Interviewer: The target is the ribonuclease VapC from Actinomycetes: MIALDTNVLSELFTPVPHPDVVAWRRAHLGETVITAVTKAEILYGIEKLPEGRRRRRFEVVIRETFAAHTPSAVLPFDDAAAAEYARIVAHRESIGRPISVPDAQIAAICASQDVPLATRNVRDFEETGIVVLDPFVGQGST

The starting design is a 63-residue minibinder: MSDKDFIKAELNMADALGDDFPESIREEFEELEEELDSFDSIDEEQSDELFRRLLRILRRARQ

Backbone model:
Amino acid sequence: MIALDTNVLSELFTPVPHPDVVAWRRAHLGETVITAVTKAEILYGIEKLPEGRRRRRFEVVIRETFAAHTPSAVLPFDDAAAAEYARIVAHRESIGRPISVPDAQIAAICASQDVPLATRNVRDFEETGIVVLDPFVGQGST
Amino acid sequence: MSDKDFIKAELNMADALGDDFPESIREEFEELEEELDSFDSIDEEQSDELFRRLLRILRRARQ
Repeated sequence: MIALDTNVLSELFTPVPHPDVVAWRRAHLGETVITAVTKAEILYGIEKLPEGRRRRRFEVVIRETFAAHTPSAVLPFDDAAAAEYARIVAHRESIGRPISVPDAQIAAICASQDVPLATRNVRDFEETGIVVLDPFVGQGST
Repeated sequence: MSDKDFIKAELNMADALGDDFPESIREEFEELEEELDSFDSIDEEQSDELFRRLLRILRRARQ
């Protein structure tokens, strides 16, 4: 299983997503999940939209995409993730590279489940102990 | 989820969100959708060809 970060998932919610991301998504069909933190970020982004046609279209698209693409599994920030969170944050502080709370929560969830994270922001997740994949740096062919 | 369902979902996304496509790009999406809809199911070889077509349309649309 591979967890999708907000920037990867958001790319798939555009009318013309990056072809390397689309190819990556197809290659991992049925293997992708999201964290509860990522879900919260997506839903928050929709809540910030003004009421109107655009907001309603995004709500429809998100519902259809989750039904078609994303497995029903949403990885929680639970007791095991809390332990990983403490370890990750303490380590990053000790090396002078503090990590943001949302990124630490995502990393902690992924670490607790032994799940790689797909994100464009590979550097933000260095020294967290998780495997990170960047779908935007694809094969470029095939 | 099947490869046909995946390609169809991407086409539905383009239709739902895409208001500003050049006519040539819209025609390519429509042609791909018509061909995809003509099959009840697709095998691996058909899937690869239709998917490569989807990727070509996306690349042109982003240029």

Where do they meet?

Designer: Binder helices 1 and 3 cover the target's loop from T14 to H18 and the helices around it. The site mixes nonpolar residues, such as F13, P15, V16, V22 and V61, with the positive R25, R26 and R57. All structures and binding outcomes here are computed, not measured.

Interviewer: The first step is S2F+F6Y. Is it worth pursuing for binding?

Designer: Binder S2 has no stable contact, while F6, in helix 1, rests against target V22, R25, R26, L29 and H69. No, predicted binding is far worse, with no reliable pose. An added hydroxyl may suit that pocket poorly, but either mutation could be responsible.

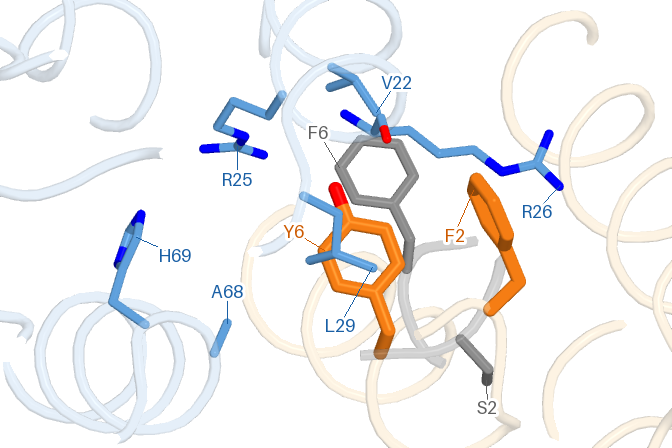
F6Y and S2F near target V22, R25, R26 and L29, with old side chains gray, new ones orange and target residues blue. These views use one predicted model apiece and draw its polar contacts as dashes; only those that persist from model to model count as bonds in the text.

Interviewer: Would S2R+F51K be expected to raise or lower binding?

Designer: Alongside the free S2, this changes F51 in helix 3, which covers target V22, A23 and R26. Lower it sharply, most likely. No convincing complex forms. Lysine would put a positive charge beside R26, a plausible cause, though its effect isn't isolated.

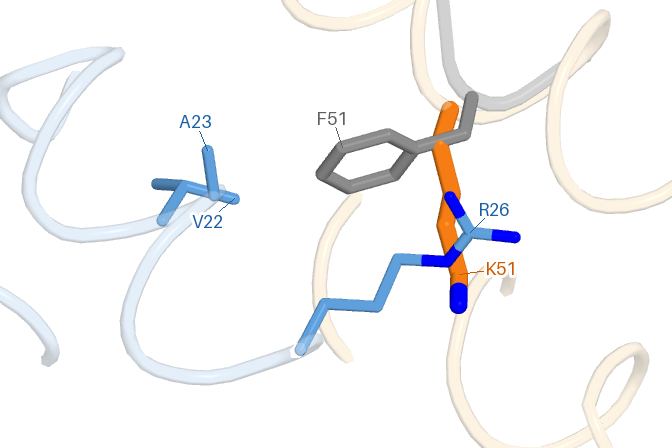
F51K, laid onto the earlier pose, with target V22, A23 and R26.

Interviewer: Is E31S+L58Y predicted to be a gain-of-affinity change?

Designer: Binder E31, in helix 2, makes no lasting contact; L58, in helix 3, touches target V16 and V22. Yes, predicted affinity improves, and this becomes the working design. Y58 also reaches target P17, although binder D3 loses its salt bridge to R26. Aromatic rings sit well against proline, which may help, but S31, still without a partner, could contribute too.

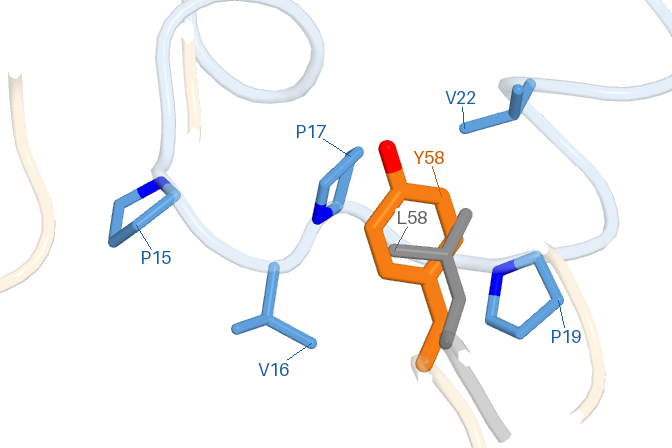
L58Y with target P15, V16, P17, P19 and V22.

Interviewer: Is Y58F worth pursuing?

Designer: It removes the hydroxyl from the binder ring lying against target V16, P17 and V22. No, it is predicted to bind worse, so tyrosine stays. Phenylalanine touches the same residues. The hydroxyl seems useful, but the contacts don't show why.

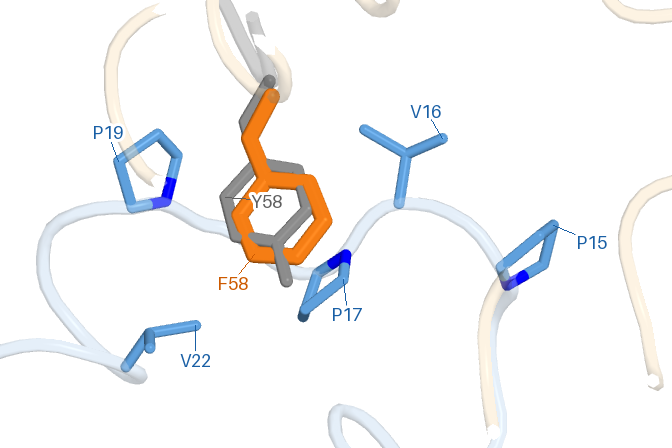
Y58F with target P15, V16, P17, P19 and V22.

Interviewer: Relative to the working design, would F6W be expected to raise or lower binding?

Designer: F6 now nestles among target V22, R25, R26 and L29. Lower it, most likely. Tryptophan keeps only L29, and a new salt bridge from binder E10 to R25 doesn't compensate. The pocket seems to fit phenylalanine's shape more closely.

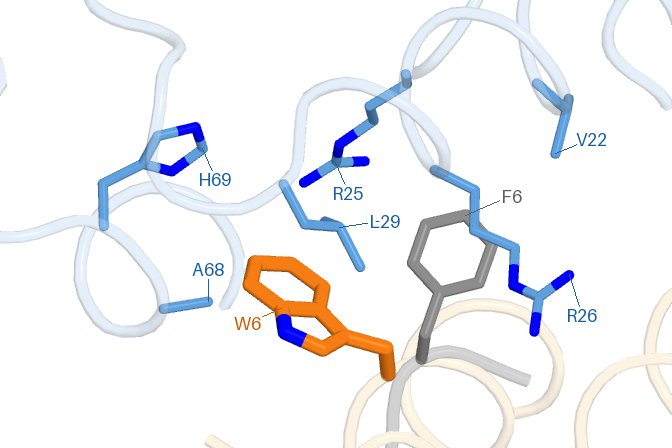
F6W with target V22, R25, R26 and L29.

Interviewer: Is L17N predicted to be a gain-of-affinity mutation?

Designer: Binder L17, in helix 1, sits against target F13, T14, P15, F58 and V61. No, it greatly reduces predicted affinity, leaving the pose uncertain. Asparagine's polar amide would probably give up water there without finding hydrogen-bond partners to replace it.

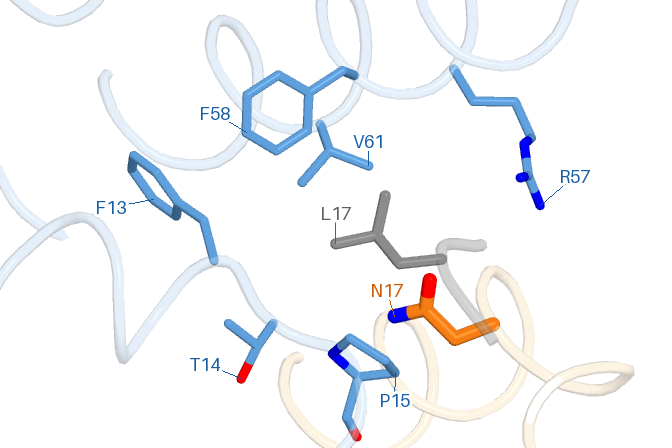
L17N, laid onto the earlier pose, with target F13, T14, P15, F58 and V61.

Interviewer: Is F6Y+F51H+L55A worth pursuing?

Designer: Binder F6 and F51 share target V22 and R26, and L55, in helix 3, touches P19 and V22. No, modelled binding is much worse, and no dependable pose emerges. More polar rings and a shorter side chain probably erode the nonpolar cover over V22, though the blame can't be divided.

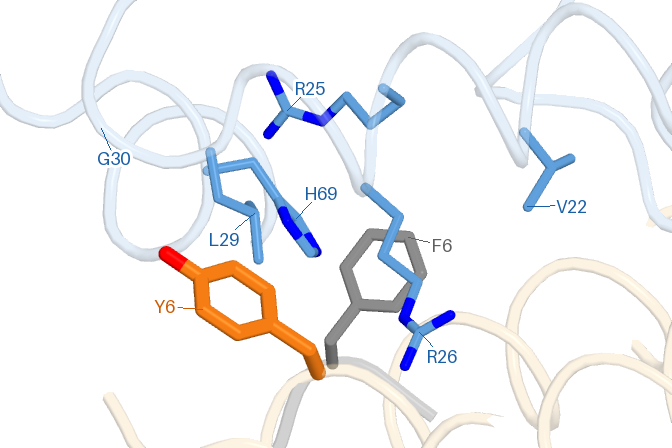
F6Y, laid onto the earlier pose, with target V22, R25, R26 and L29.

Interviewer: Would M13T be expected to raise or lower binding?

Designer: Binder M13, in helix 1, leans on target F13 and V61. Raise it, most likely, so T13 joins the working design. Threonine only grazes target L12 through P15 and V61, the pose shifts, and binder R62 loses its salt bridge to target E11. Those contacts don't explain the gain; perhaps a smaller side chain lets the binder settle better.

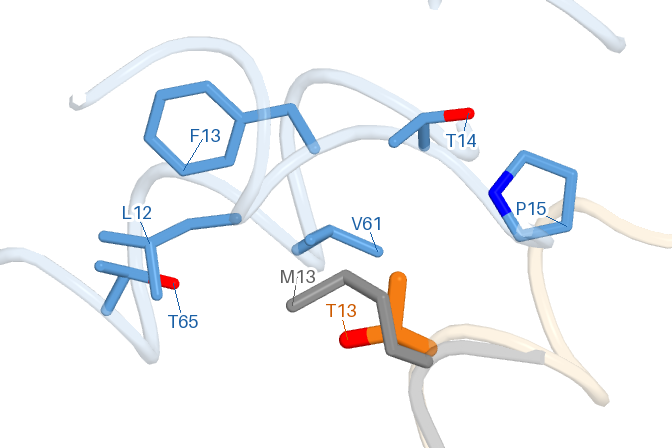
M13T with target L12, F13, T14, P15 and V61.

Interviewer: Is L17F+G18P+F51Y expected to be a gain-of-affinity change?

Designer: Binder L17 meets target F13, P15, F58 and V61, the loop residue G18 brushes P15, and F51 covers V22, A23 and R26. No, predicted affinity falls steeply, with no credible pose. Crowding at position 17, a stiffened loop or the hydroxyl at 51 could each be responsible.

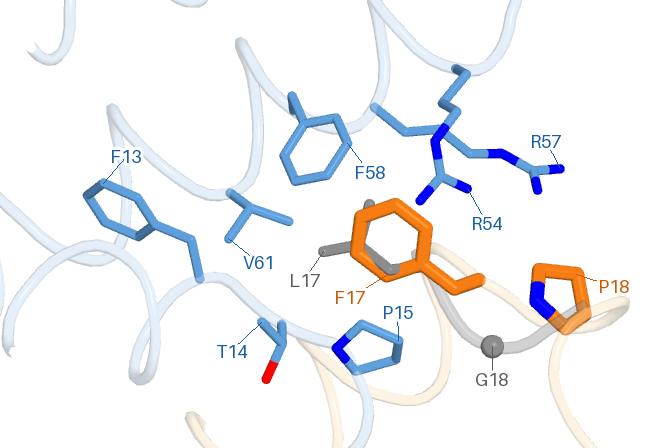
L17F and G18P with target F13, P15, F58 and V61.

Interviewer: Is D3L worth pursuing?

Designer: Binder D3, early in helix 1, is only just in contact with target R26 and L29. No, it is expected to bind far worse, and its placement becomes unreliable. Such faint contacts don't account for that. Aspartate may offer attraction to R26 at a distance, or stabilize the start of its helix.

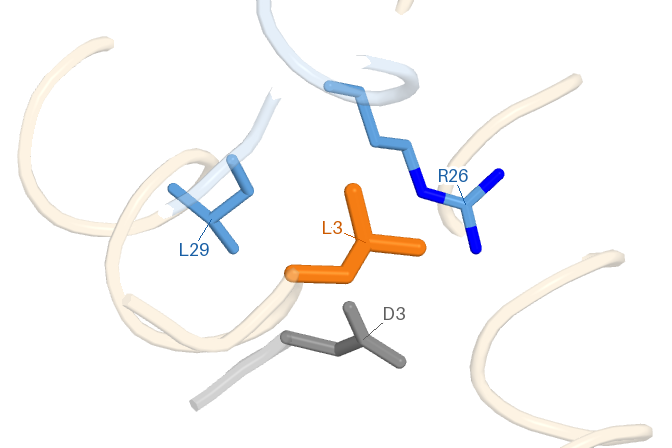
D3L, laid onto the earlier pose, with target R26 and L29.

Interviewer: Is E10H predicted to raise or lower binding?

Designer: Binder E10, in helix 1, forms a salt bridge with target R25. Lower it, most likely. Histidine instead lies against target R57, F58 and V61, while binder M1, D20 and F51 find new partners. Losing the charge pair may remove something that holds the binder in register.

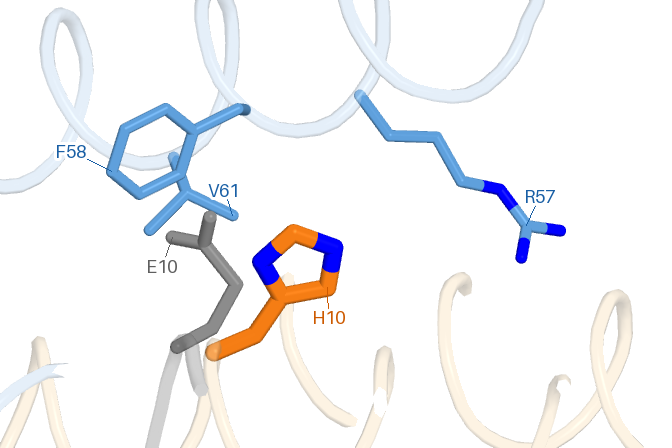
E10H with target R57, F58 and V61, the old binder laid onto the new pose.

Interviewer: Is F51Q predicted to be a gain-of-affinity mutation?

Designer: It replaces the binder ring over target V22, A23 and R26. No, it reduces predicted affinity. Glutamine hydrogen-bonds to R26, and in a shifted pose binder D3 pairs with R26 and L17 makes a backbone hydrogen bond with R57. These polar gains apparently don't repay the lost nonpolar packing.

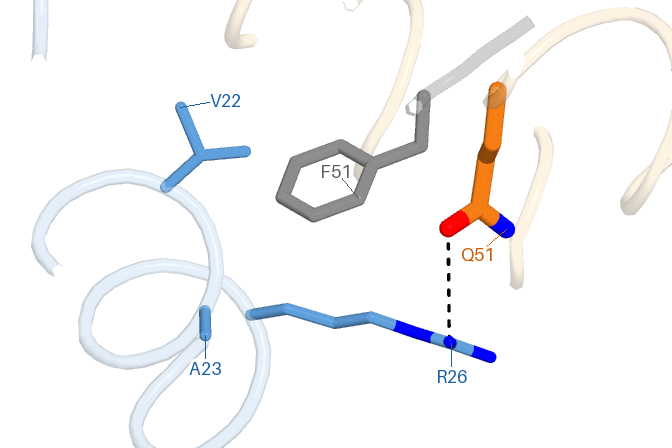
F51Q with target V22, A23 and R26.

Interviewer: Is A16I+R52N+R59Y worth pursuing?

Designer: Binder A16, in helix 1, has a backbone hydrogen bond with target R57. In helix 3, R52 has no regular partner and R59 touches target P19. Yes, it is predicted to bind better, and all three carry forward. The pose shifts, I16 rests against R57 and V61, Y59 lies on P19, and N52 stays free. Added nonpolar surface could help, as could shedding positive charge near an arginine-rich site, but no mutation earns the credit alone.

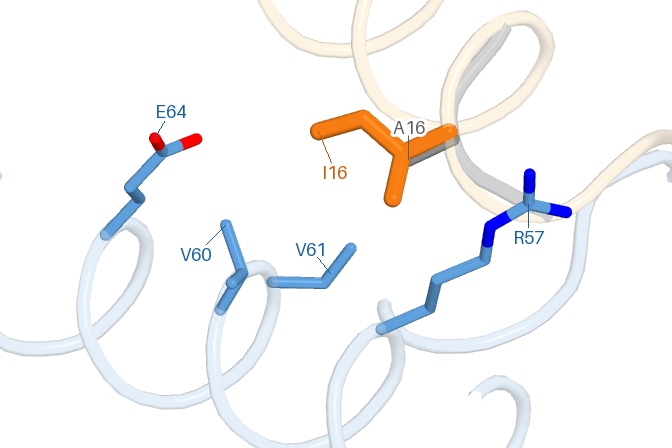
A16I with target R57, V60, V61 and E64.

Interviewer: Would F6M+N12D+L55I be expected to raise or lower binding?

Designer: Binder F6 occupies the pocket of target V22, R25, R26 and L29, N12 has no steady partner, and L55 touches P19 and V22. Lower it greatly, most likely. Methionine retains only L29, while D12 stays free and I55 keeps leucine's contacts. That points toward the missing ring, without isolating it.

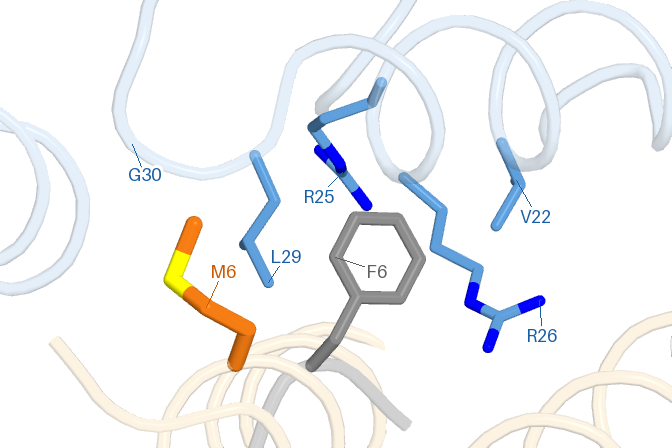
F6M with target V22, R25, R26 and L29.

Interviewer: Is D3L expected to be a gain-of-affinity mutation in the current working design?

Designer: Here binder D3 has a salt bridge with target R26. No, predicted affinity drops sharply, again without a trustworthy pose. Since leucine fares as badly whether or not it displaces a bridge, aspartate's value probably goes beyond that one contact.

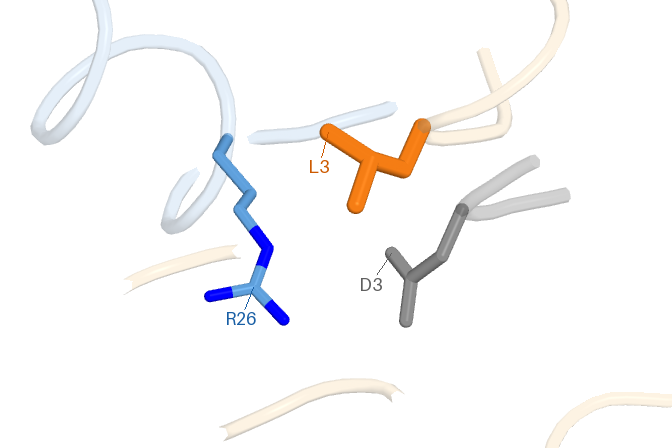
D3L, laid onto the earlier pose, with target R26.

Interviewer: Is E10H+Y59E worth pursuing?

Designer: Binder E10 pairs with target R25, and Y59 lies on P19. No, computed binding is far worse. H10 touches V61, and E59 finds no stable partner. As the pose shifts, binder T13 gains target F13, but I16 loses V61 and L17 loses F13 and T14. E10H is unfavorable alone, and uncovering P19 may add to the cost.

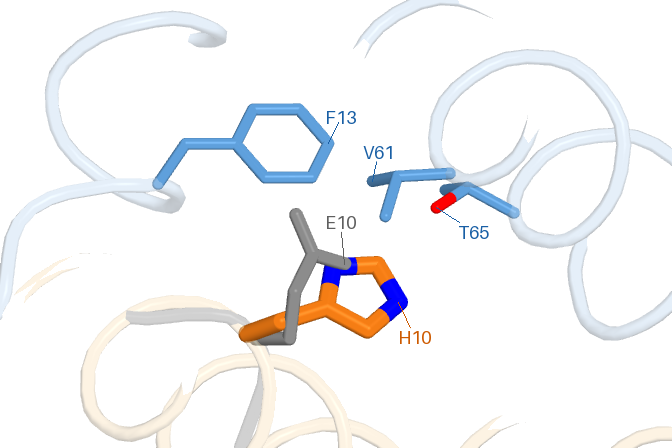
E10H with target F13, V61 and T65, the old binder laid onto the new pose.

Interviewer: Is F6M+I16R+Y59T predicted to raise or lower binding?

Designer: Binder F6 sits in its pocket by target V22, I16 touches R57 and V61, and Y59 covers P19. Lower it markedly, most likely. The binder adopts a different pose: M6 moves to target R54 and R57, and T59 loses steady contact. R16 touches target L12 and makes a backbone hydrogen bond with R25, but sits near the like-charged R26. Replacing several nonpolar supports together probably unseats the binder.

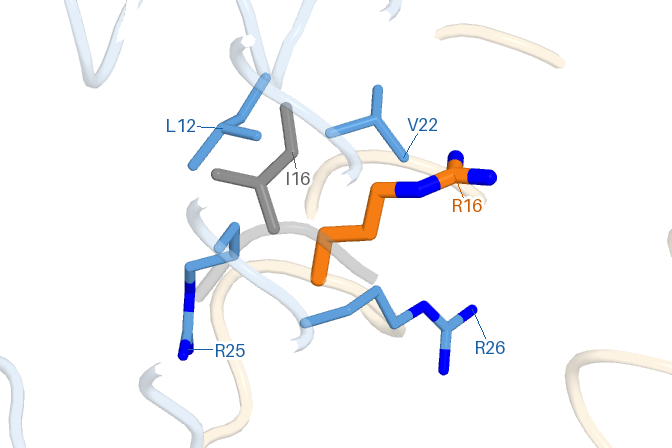
I16R with target L12, V22, R25 and R26, the old binder laid onto the new pose.

Interviewer: Which design comes out best?

Designer: The one carrying M13T+A16I+E31S+R52N+L58Y+R59Y, predicted to bind far better than the start, with a confidently modelled interface: MSDKDFIKAELNTADILGDDFPESIREEFESLEEELDSFDSIDEEQSDELFNRLLRIYYRARQ

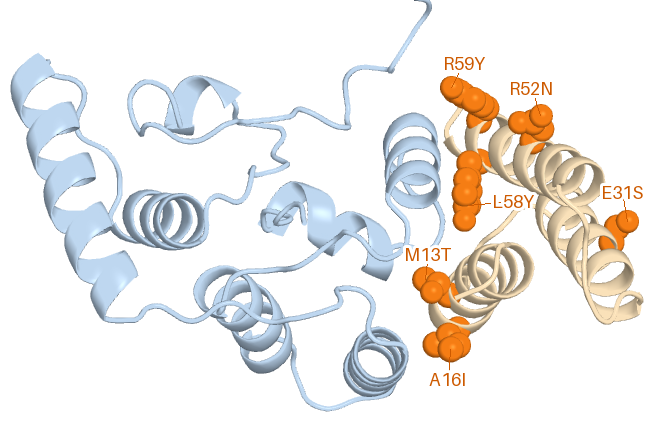
The final complex, target pale blue and binder pale orange, with side chains that differ from the start as orange spheres.

Interviewer: What does this target want from a binder?

Designer: The predictions favor nonpolar cover with negative charges around it. Binder F6 and F51, supported by L55, surround target V22, and L17 fills the patch by target F13, P15, F58 and V61. At binder position 58, tyrosine is preferred to phenylalanine against target V16 and P17, and at 13, threonine to methionine. Binder I16 and Y59 are favored as part of a combination.

The acidic partners in the modelled interface are binder D3 and D48 for target R26, E10 for R25, and D19 for R57, though only D3 and E10 are tested. The predictions argue against removing those two charges, putting polar side chains at binder 17 or 51, or swapping F6 for a larger ring or a flexible chain. A new hydrogen bond or salt bridge need not make up for lost packing.